The target is a polymerase beta nucleotidyltransferase domain-containing protein from Synechococcales. The site considered here is a short helical stretch of mixed hydrophobic, polar and charged residues, together with a tryptophan from a separate loop.

Target sequence: MLVSPAQRRIWRQRRHEAIALAQARERAARRLAAQAASRLRQGWPGIEGVWLFGSVAEGRTQSSSDMDLAVAGLPPEALLTARAELDNLAAARQAPFIPIDLVCLESLPPHWQQRIRERAIVL

The binder was a 117-residue nanobody, with three variable loops (CDR1, CDR2 and CDR3) on a supporting framework.

Starting sequence: EVQLVESGGGLVQPGGSLTLSCAASGFTFSDYIMAWYRQAPGKKRELVAFINTGGSTTYMDSVKGRFTISRDNAKNSVYLQMNSLRAEDTAVYYCAAARSGQPSASWGQGTLVTVSS

Here is the predicted structure of the unmutated complex.
């Protein structure tokens, strides 16, 4: 069965709307990432690096994408407190709400650590 | 002051299941993000699963699809359902709680999970 011209117009509009939402989310996520890195360094001056990685960093942001951050030099015991501070930061924004997935770089497999250091956005 | 008491640990065979529970004594439990950490002998303590105040969850890669964190704010409790357990899941599991503006997280004393034939 052939797709009607009207159905094709609906599909193009949906696609255009999805792209626009993803682009807006990517811009908001990058702004939030900068704020998150600043907050982390304020709370933990011994941090050796913060990276934005994953779909947002690679320009593949979708309307539902989380923001993936890696941090080096954060004690593993402090990770939960750091996440609580970032949750508070993300919740204080008016919109959109973007969940922050913070991980300790040192806890990742070596190939992930290398990938992040080589390809992720330094914050 | 938040106090955390874990329960549900024990000996289980590979492929088995356990449910860990963590009871919190705190007036505003709903304001806390909750997590399970684990520590195997000779290894660093690592985050296993996290649940924020809005219910959003995060898991370490090795447990995704096998473990489920949940919370019941009415009972001031957080749970970790562990399925398809493996020998490498053997560790002391700790419940942890944090809130923005506090200098450190609150920790339970831990519950031992042993996965062995």
């Amino acid at each position: 069965m052939l797709v009607s011209p009207a159905q094709r117009r609906i599909w193009r509009q949906r696609r255009h709307e999805a792209i626009a939402l993803a682009q807006a989310r990517e811009r908001a996520a990058r702004r939030l990432a900068a704020q998150a890195a600043s907050r982390l360094r304020q709370g933990w001056p011994g941090i050796e690096g913060v990276w934005l990685f994953g779909s947002v960093a690679e320009g593949r942001t979708q309307s539902s994408s989380d923001m993936d951050l890696a941090v080096a030099g954060l004690p593993p015991e402090a990770l939960l407190t750091a996440r609580a501070e970032l949750d508070n930061l993300a919740a204080a924004r008016q919109a959109p709400f973007i969940p922050i997935d913070l991980v300790c770089l040192e806890s990742l497999p070596p190939h992930w650590q290398q990938r992040i250091r080589e390809r992720a956005i330094v914050l | 002051e938040v106090q955390l008491v874990e329960s549900g640990g024990g000996l289980v065979q590979p492929g088995g299941s356990l449910t860990l529970s963590c009871a919190a004594s705190g007036f505003t439990f709903s304001d806390y993000i909750m997590a399970w950490y684990r520590q195997a002998p000779g290894k660093k303590r690592e985050l296993v699963a996290f649940i924020n105040t809005g219910g959003s969850t995060t898991y370490m890669d090795s447990v995704k699809g096998r473990f489920t964190i949940s919370r019941d704010n009415a009972k001031n409790s957080v749970y970790l359902q562990m399925n398809s357990l493996r020998a490498e899941d053997t560790a002391v599991y700790y419940c942890a709680a944090a809130r923005s503006g506090q200098p450190s997280a609150s920790w339970g004393q831990g519950t031992l999970v042993t996965v062995s034939s």

All structures and outcomes described here were predicted by computation, and none was measured. Residues are numbered sequentially along each chain, without an antibody numbering scheme. Every substitution was made in the nanobody and judged against the current lead, the best design up to that point. The first lead was the starting design, which had no reliable placement on the target.

Trial 1 made P103I in CDR3, and the modelled interaction stayed about the same. Isoleucine frees the backbone from proline's ring and adds hydrophobic surface, but neither version settled on the target, so there were no contacts to compare. P103 was kept.

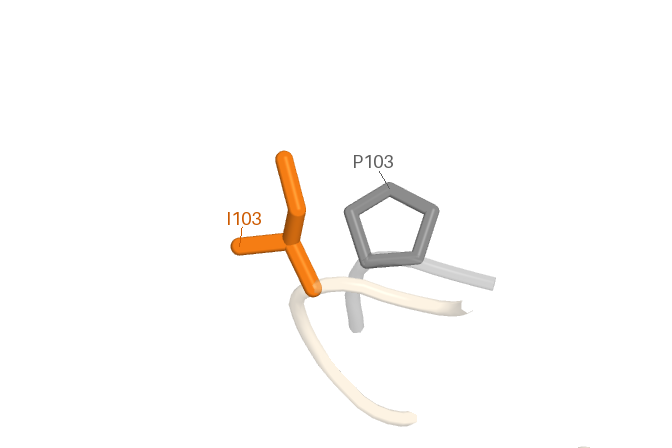
P103I, with the old side chain gray and the new one orange; target residues are blue in close-ups, though none is near enough to appear here. Each close-up shows one of several predicted models, with close polar atoms joined by dashes; the text counts only contacts that most of the models share.

Trial 2 combined I33V/A98G, in CDR1 and CDR3, and the modelled interaction got stronger. The nanobody now had a defined position, with V33 resting against target L80 and A84, and G98 grazing target L80, T81 and A84. Each substitution removed one carbon, which may have let the helix approach more closely, though neither can be credited alone. This pair became the current lead.

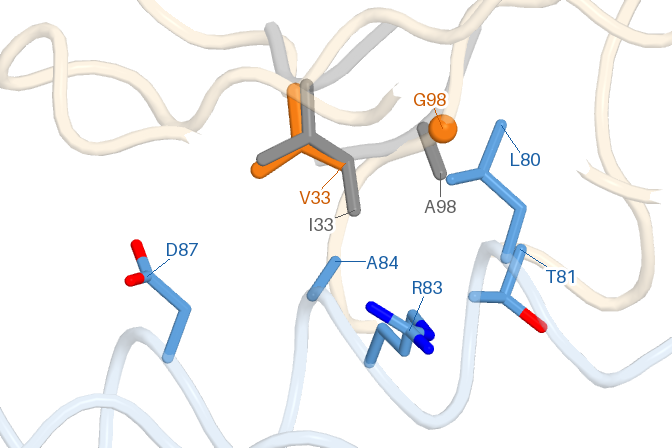
I33V/A98G with target L80, T81, R83, A84 and D87.

With T58E/S100N in trial 3, the modelled interaction became much weaker. In the lead, T58 of CDR2 hydrogen-bonded to target R83, while S100 of CDR3 lay against target E85 and hydrogen-bonded to N88. Glutamate might seem a natural partner for arginine, yet the variant could not be placed reliably. Either longer side chain may have spoiled a close polar fit.

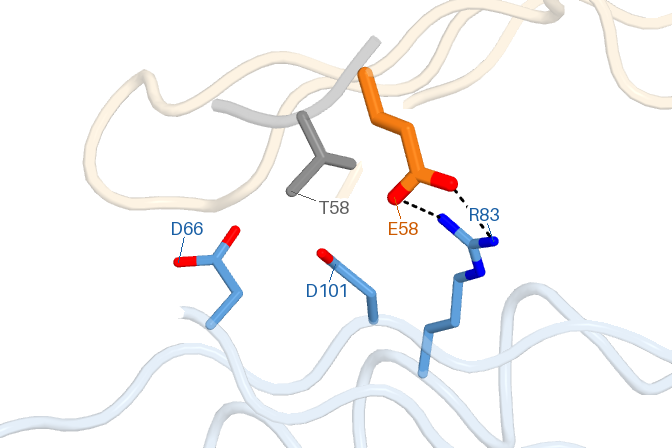
T58E with target D66, R83 and D101.

Trial 4, V33I/G98L, weakened the modelled interaction greatly. The contacts of V33 and G98 around target L80 and A84 gave way to an uncertain arrangement. Both positions had gained bulk, which fits the idea that the helix needed room here, although the two effects were again inseparable.

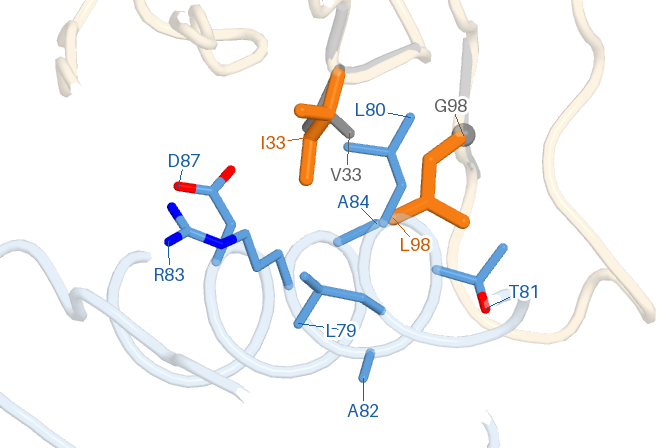
V33I/G98L laid onto the lead's pose, with target L79 through A84 and D87.

F50E, in CDR2, left the modelled interaction far weaker in trial 5. The phenylalanine ring had pressed against target L80 and R83, and with glutamate no dependable complex emerged. A possible salt bridge to the arginine apparently could not make up for replacing a broad nonpolar surface with a charge beside the leucine.

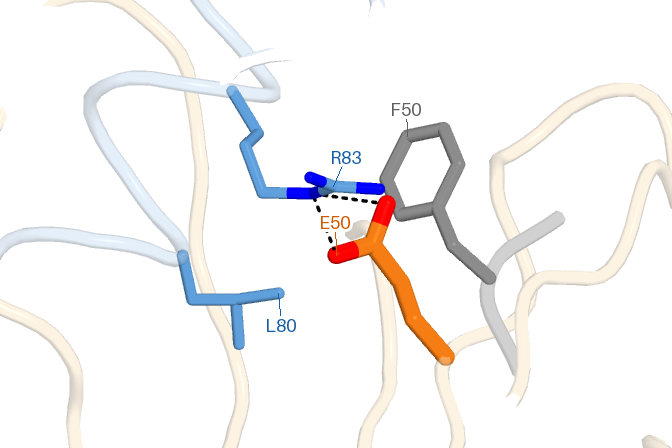
F50E with target L80 and R83.

Trial 6 put S104P into CDR3 and gave a much weaker modelled interaction. Serine had only brushed target E77 and T81, so its contacts hardly explain why the nanobody lost its placement. Proline restricts backbone angles and lacks an amide hydrogen, and it may have disturbed the shape of the loop.

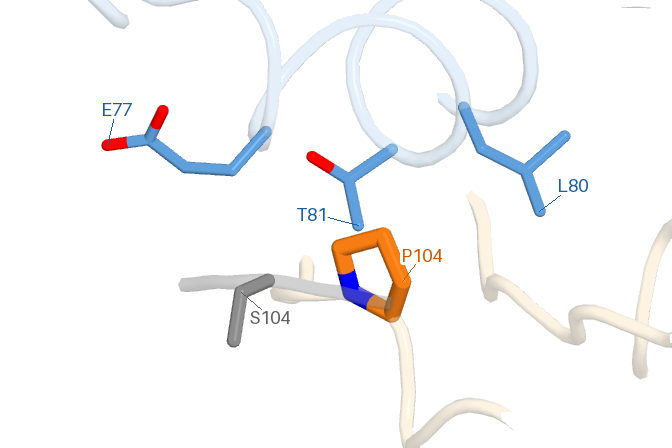
S104P laid onto the lead's pose, with target E77, L80 and T81.

In trial 7, A35V in CDR1 made the modelled interaction far weaker. Alanine's methyl group had sat against target L80, whereas the valine variant had no clear position. Extra hydrophobic bulk helps only where there is space for it, and this spot was probably already full.

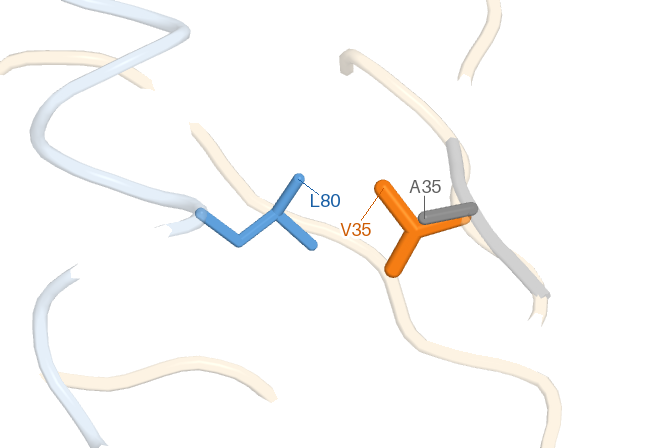
A35V laid onto the lead's pose, with target L80.

Trial 8 paired V33L/S100K, and the modelled interaction weakened sharply. No trustworthy contacts replaced those of V33 with target L80 and A84, or of S100 with target E85 and N88. Leucine may have crowded the helix, or lysine may have been too long for serine's role despite the nearby negative charge.

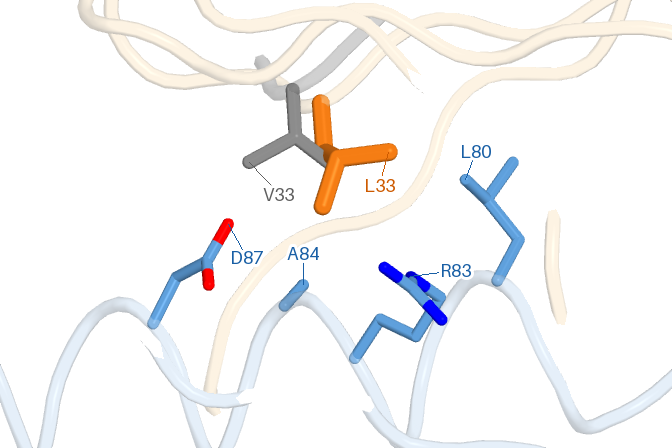
V33L with target L80, R83, A84 and D87.

After F50W in trial 9, the modelled interaction was much weaker. Tryptophan kept the position aromatic, but the fit against target L80 and R83 was no longer predicted with any certainty. Its larger double ring presumably did not suit the space that phenylalanine occupied.

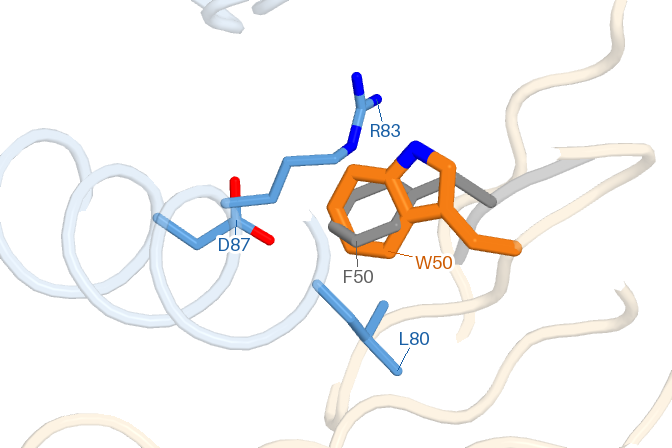
F50W with target L80, R83 and D87.

Trial 10 put A105P into CDR3 and gave a stronger modelled interaction. Alanine had touched target L80, while proline lay against target E77 and T81. The nanobody's framework Y37 also gained hydrogen bonds to the backbone of target P76 and E77, plus packing against E77, although its N52 stopped packing against target D87. Proline may have steadied the loop in a shape that seated this end of the helix better. The current lead now carried I33V/A98G/A105P.

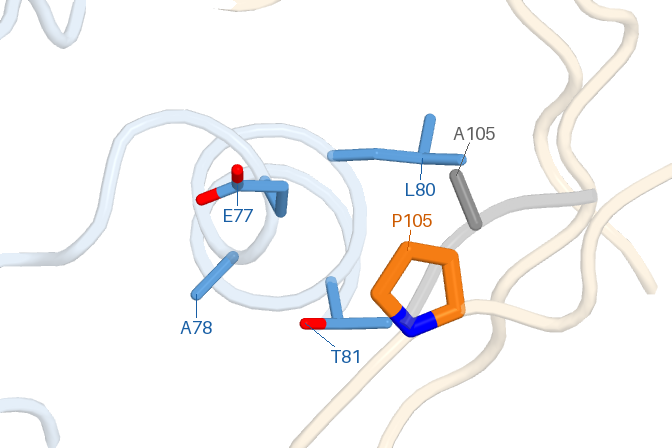
A105P with target E77, A78, L80 and T81.

P105Y, in trial 11, made the modelled interaction much weaker. Proline's compact contact with target E77 and T81 was gone, and the nanobody's position became uncertain. Tyrosine is both bulkier and less constraining to the backbone, and either property could have mattered.

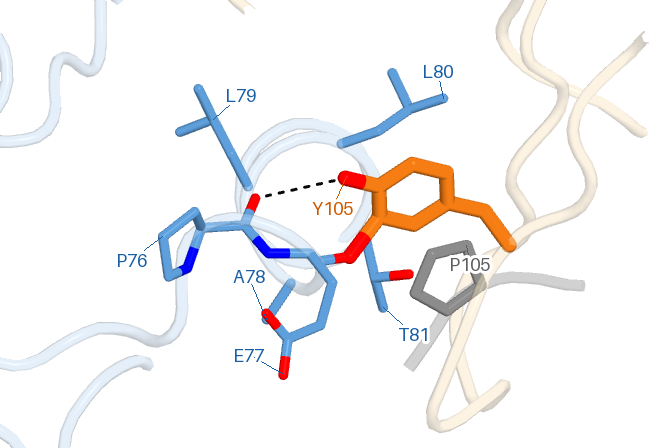
P105Y with target P76 through T81.

Trial 12 made F50L, and the modelled interaction got weaker. Leucine still met target L80 and R83, as phenylalanine had. Elsewhere, nanobody N52 and P105 gained packing with target D87 and L80 respectively, while the backbone of nanobody P103 lost a hydrogen bond to target W44. Taken with glutamate and tryptophan, this suggests that position 50 needed a hydrophobic group of a particular size and shape, which leucine only partly supplied.

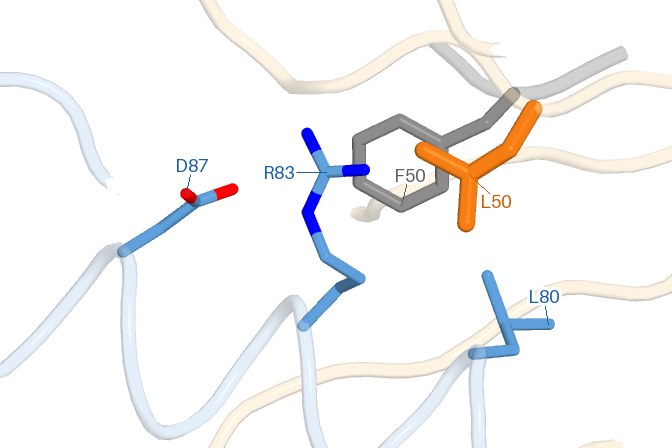
F50L with target L80, R83 and D87.

With M34I/R99I in trial 13, the modelled interaction was essentially unchanged. Position 34 in CDR1 skimmed target L80 before and after, and position 99 in CDR3 went from faint contact with target T81 and A84 to A84 alone. Such marginal roles may explain the tolerance. Nanobody P105 lost its packing with target E77, and P103 its bond to target W44, so losing that bond need not be costly. Neither substitution was carried forward.

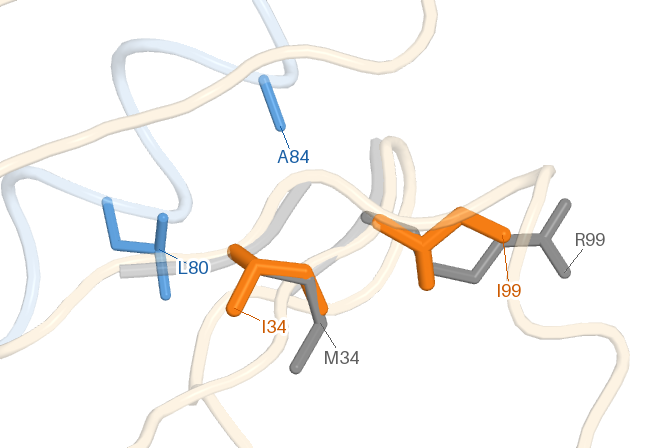
M34I/R99I with target L80 and A84.

In trial 14, P105M produced a far weaker modelled interaction. Methionine touched target E77 and L80, in place of proline's E77 and T81, and nanobody N52 regained packing with target D87. However, nanobody Y37 lost its hydrogen bonds to the backbone of target P76 and E77, along with its packing against E77. These were the contacts that had arrived with proline, which suggests that P105 helped partly by positioning another residue.

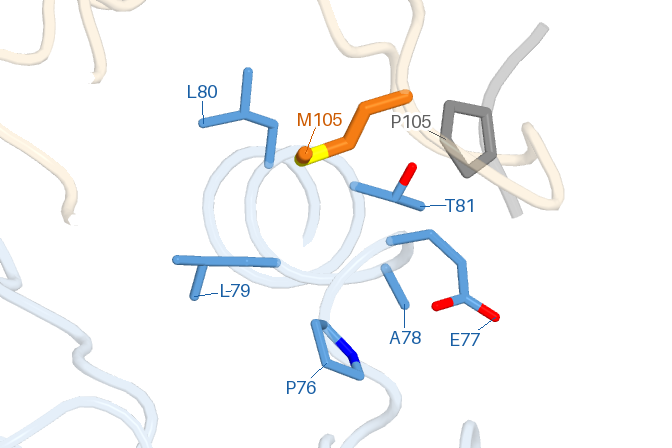
P105M with target P76 through T81.

Trial 15 replaced two CDR3 glycines, G98N/G101A, and the modelled interaction became much weaker. G98 had lain just within reach of target L80, T81 and A84, and the backbone of G101 had hydrogen-bonded to target E85. The variant had no settled placement. Glycine permits both close approach and unusual backbone angles, so either replacement could have been responsible.

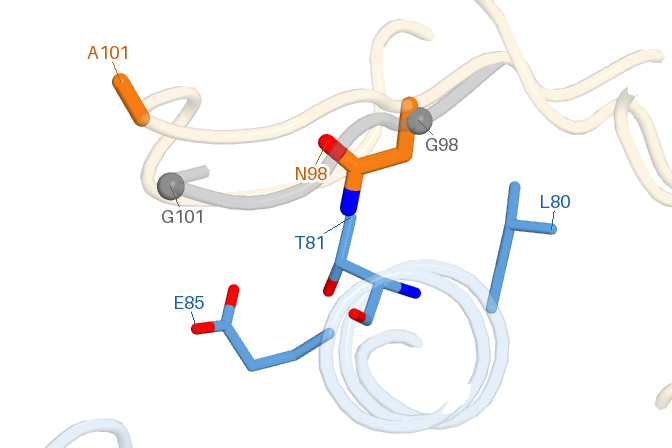
G98N/G101A laid onto the lead's pose, with target L80, T81 and E85.

G98W on its own, in trial 16, greatly weakened the modelled interaction. With the largest side chain where glycine had lightly met target L80, T81 and A84, no reliable complex formed. This single substitution supports the inference that position 98 had little room, without showing how much a smaller addition would cost.

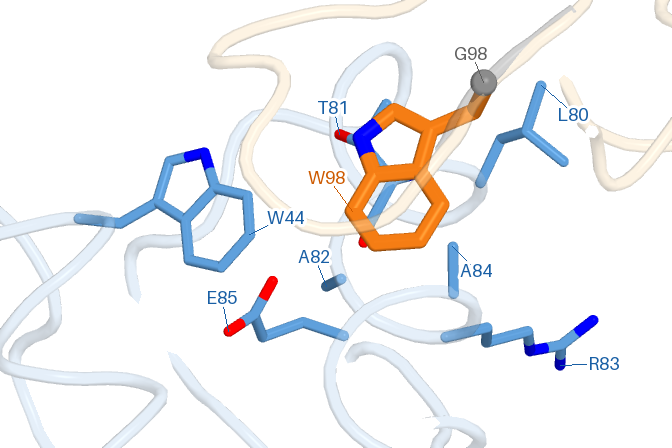
G98W laid onto the lead's pose, with target W44 and L80 through E85.

Trial 17 made V33S, and the modelled interaction got stronger. Valine had pressed against target L80 and A84, whereas serine only grazed them, and the nanobody's framework L47 gained contact with target L80. Giving up hydrophobic contact is often costly, but the smaller residue may have let the helix settle toward the framework. S33 joined the current lead.

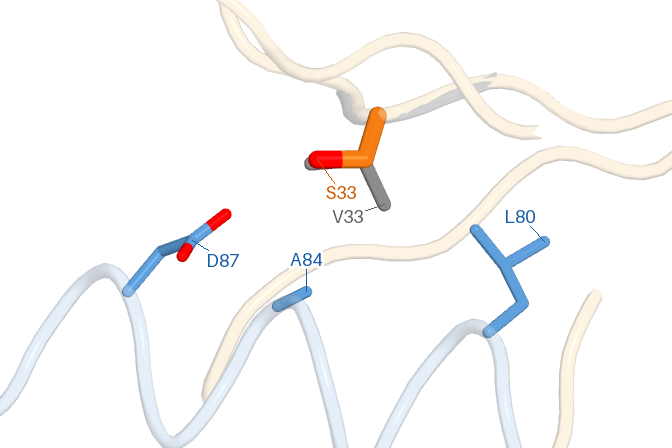
V33S with target L80, A84 and D87.

With A35Y in trial 18, the modelled interaction grew far weaker. Alanine's contact with target L80 was lost along with any clear placement of the nanobody. As with valine at this position, crowding is the likely explanation, and A35 was retained.

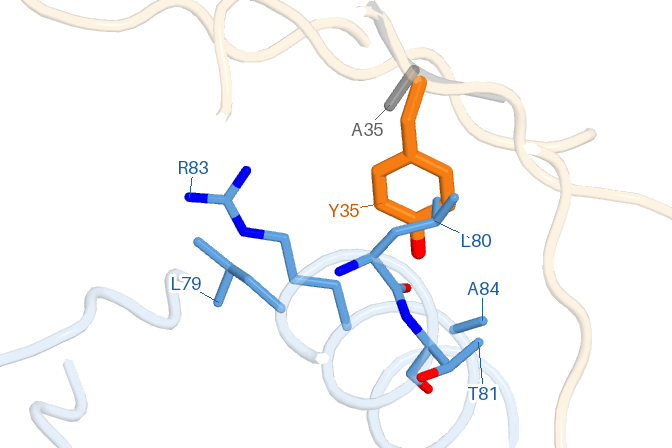
A35Y laid onto the lead's pose, with target L79, L80, T81, R83 and A84.

The best design overall was the lead from trial 17, which differed from the start by I33S/A98G/A105P. Its modelled interaction was far stronger than the starting design's, and its interface was predicted with confidence.

Final sequence: EVQLVESGGGLVQPGGSLTLSCAASGFTFSDYSMAWYRQAPGKKRELVAFINTGGSTTYMDSVKGRFTISRDNAKNSVYLQMNSLRAEDTAVYYCAAGRSGQPSPSWGQGTLVTVSS

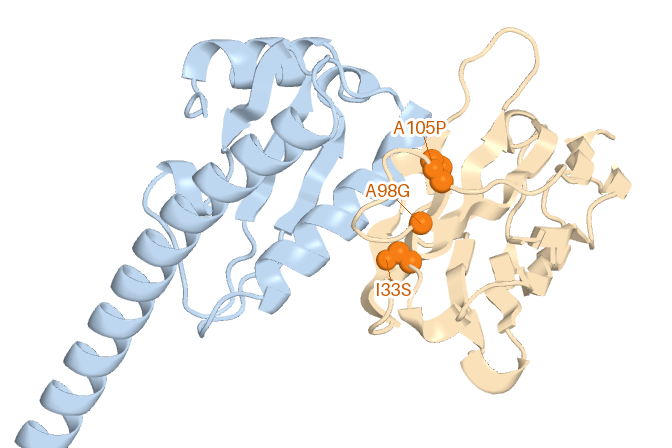
The whole final complex, with the target pale blue, the nanobody pale orange and the side chains that differ from the start as orange spheres.

Against this target, the predictions favor a binder that surrounds target L80 closely without crowding it. Nanobody A35, Y37, L47 and F50 formed that surface, with Y37 also hydrogen-bonding to the helix backbone and F50 sharing target R83 with nanobody T58. Phenylalanine was the best residue tried at position 50, while small residues were favored nearby: serine at 33, alanine at 35 and glycine at 98.

At one end of the helix, the predictions favor proline at binder position 105, against target E77 and T81, with framework W107 also meeting E77. At the other end they favor keeping compact polar contacts: nanobody N52 hydrogen-bonded to target D87, and nanobody S100 and the G101 backbone to target E85. The backbone of nanobody P103 added bonds to target W44 and T81. The changes to avoid, by these predictions, are added bulk at binder positions 33, 35 and 98, an acidic or oversized residue at 50, proline at 104 and large side chains at 105. Larger residues at 58, 100 and 101 are also suspect, although, like those at 33, they were tried only alongside another substitution.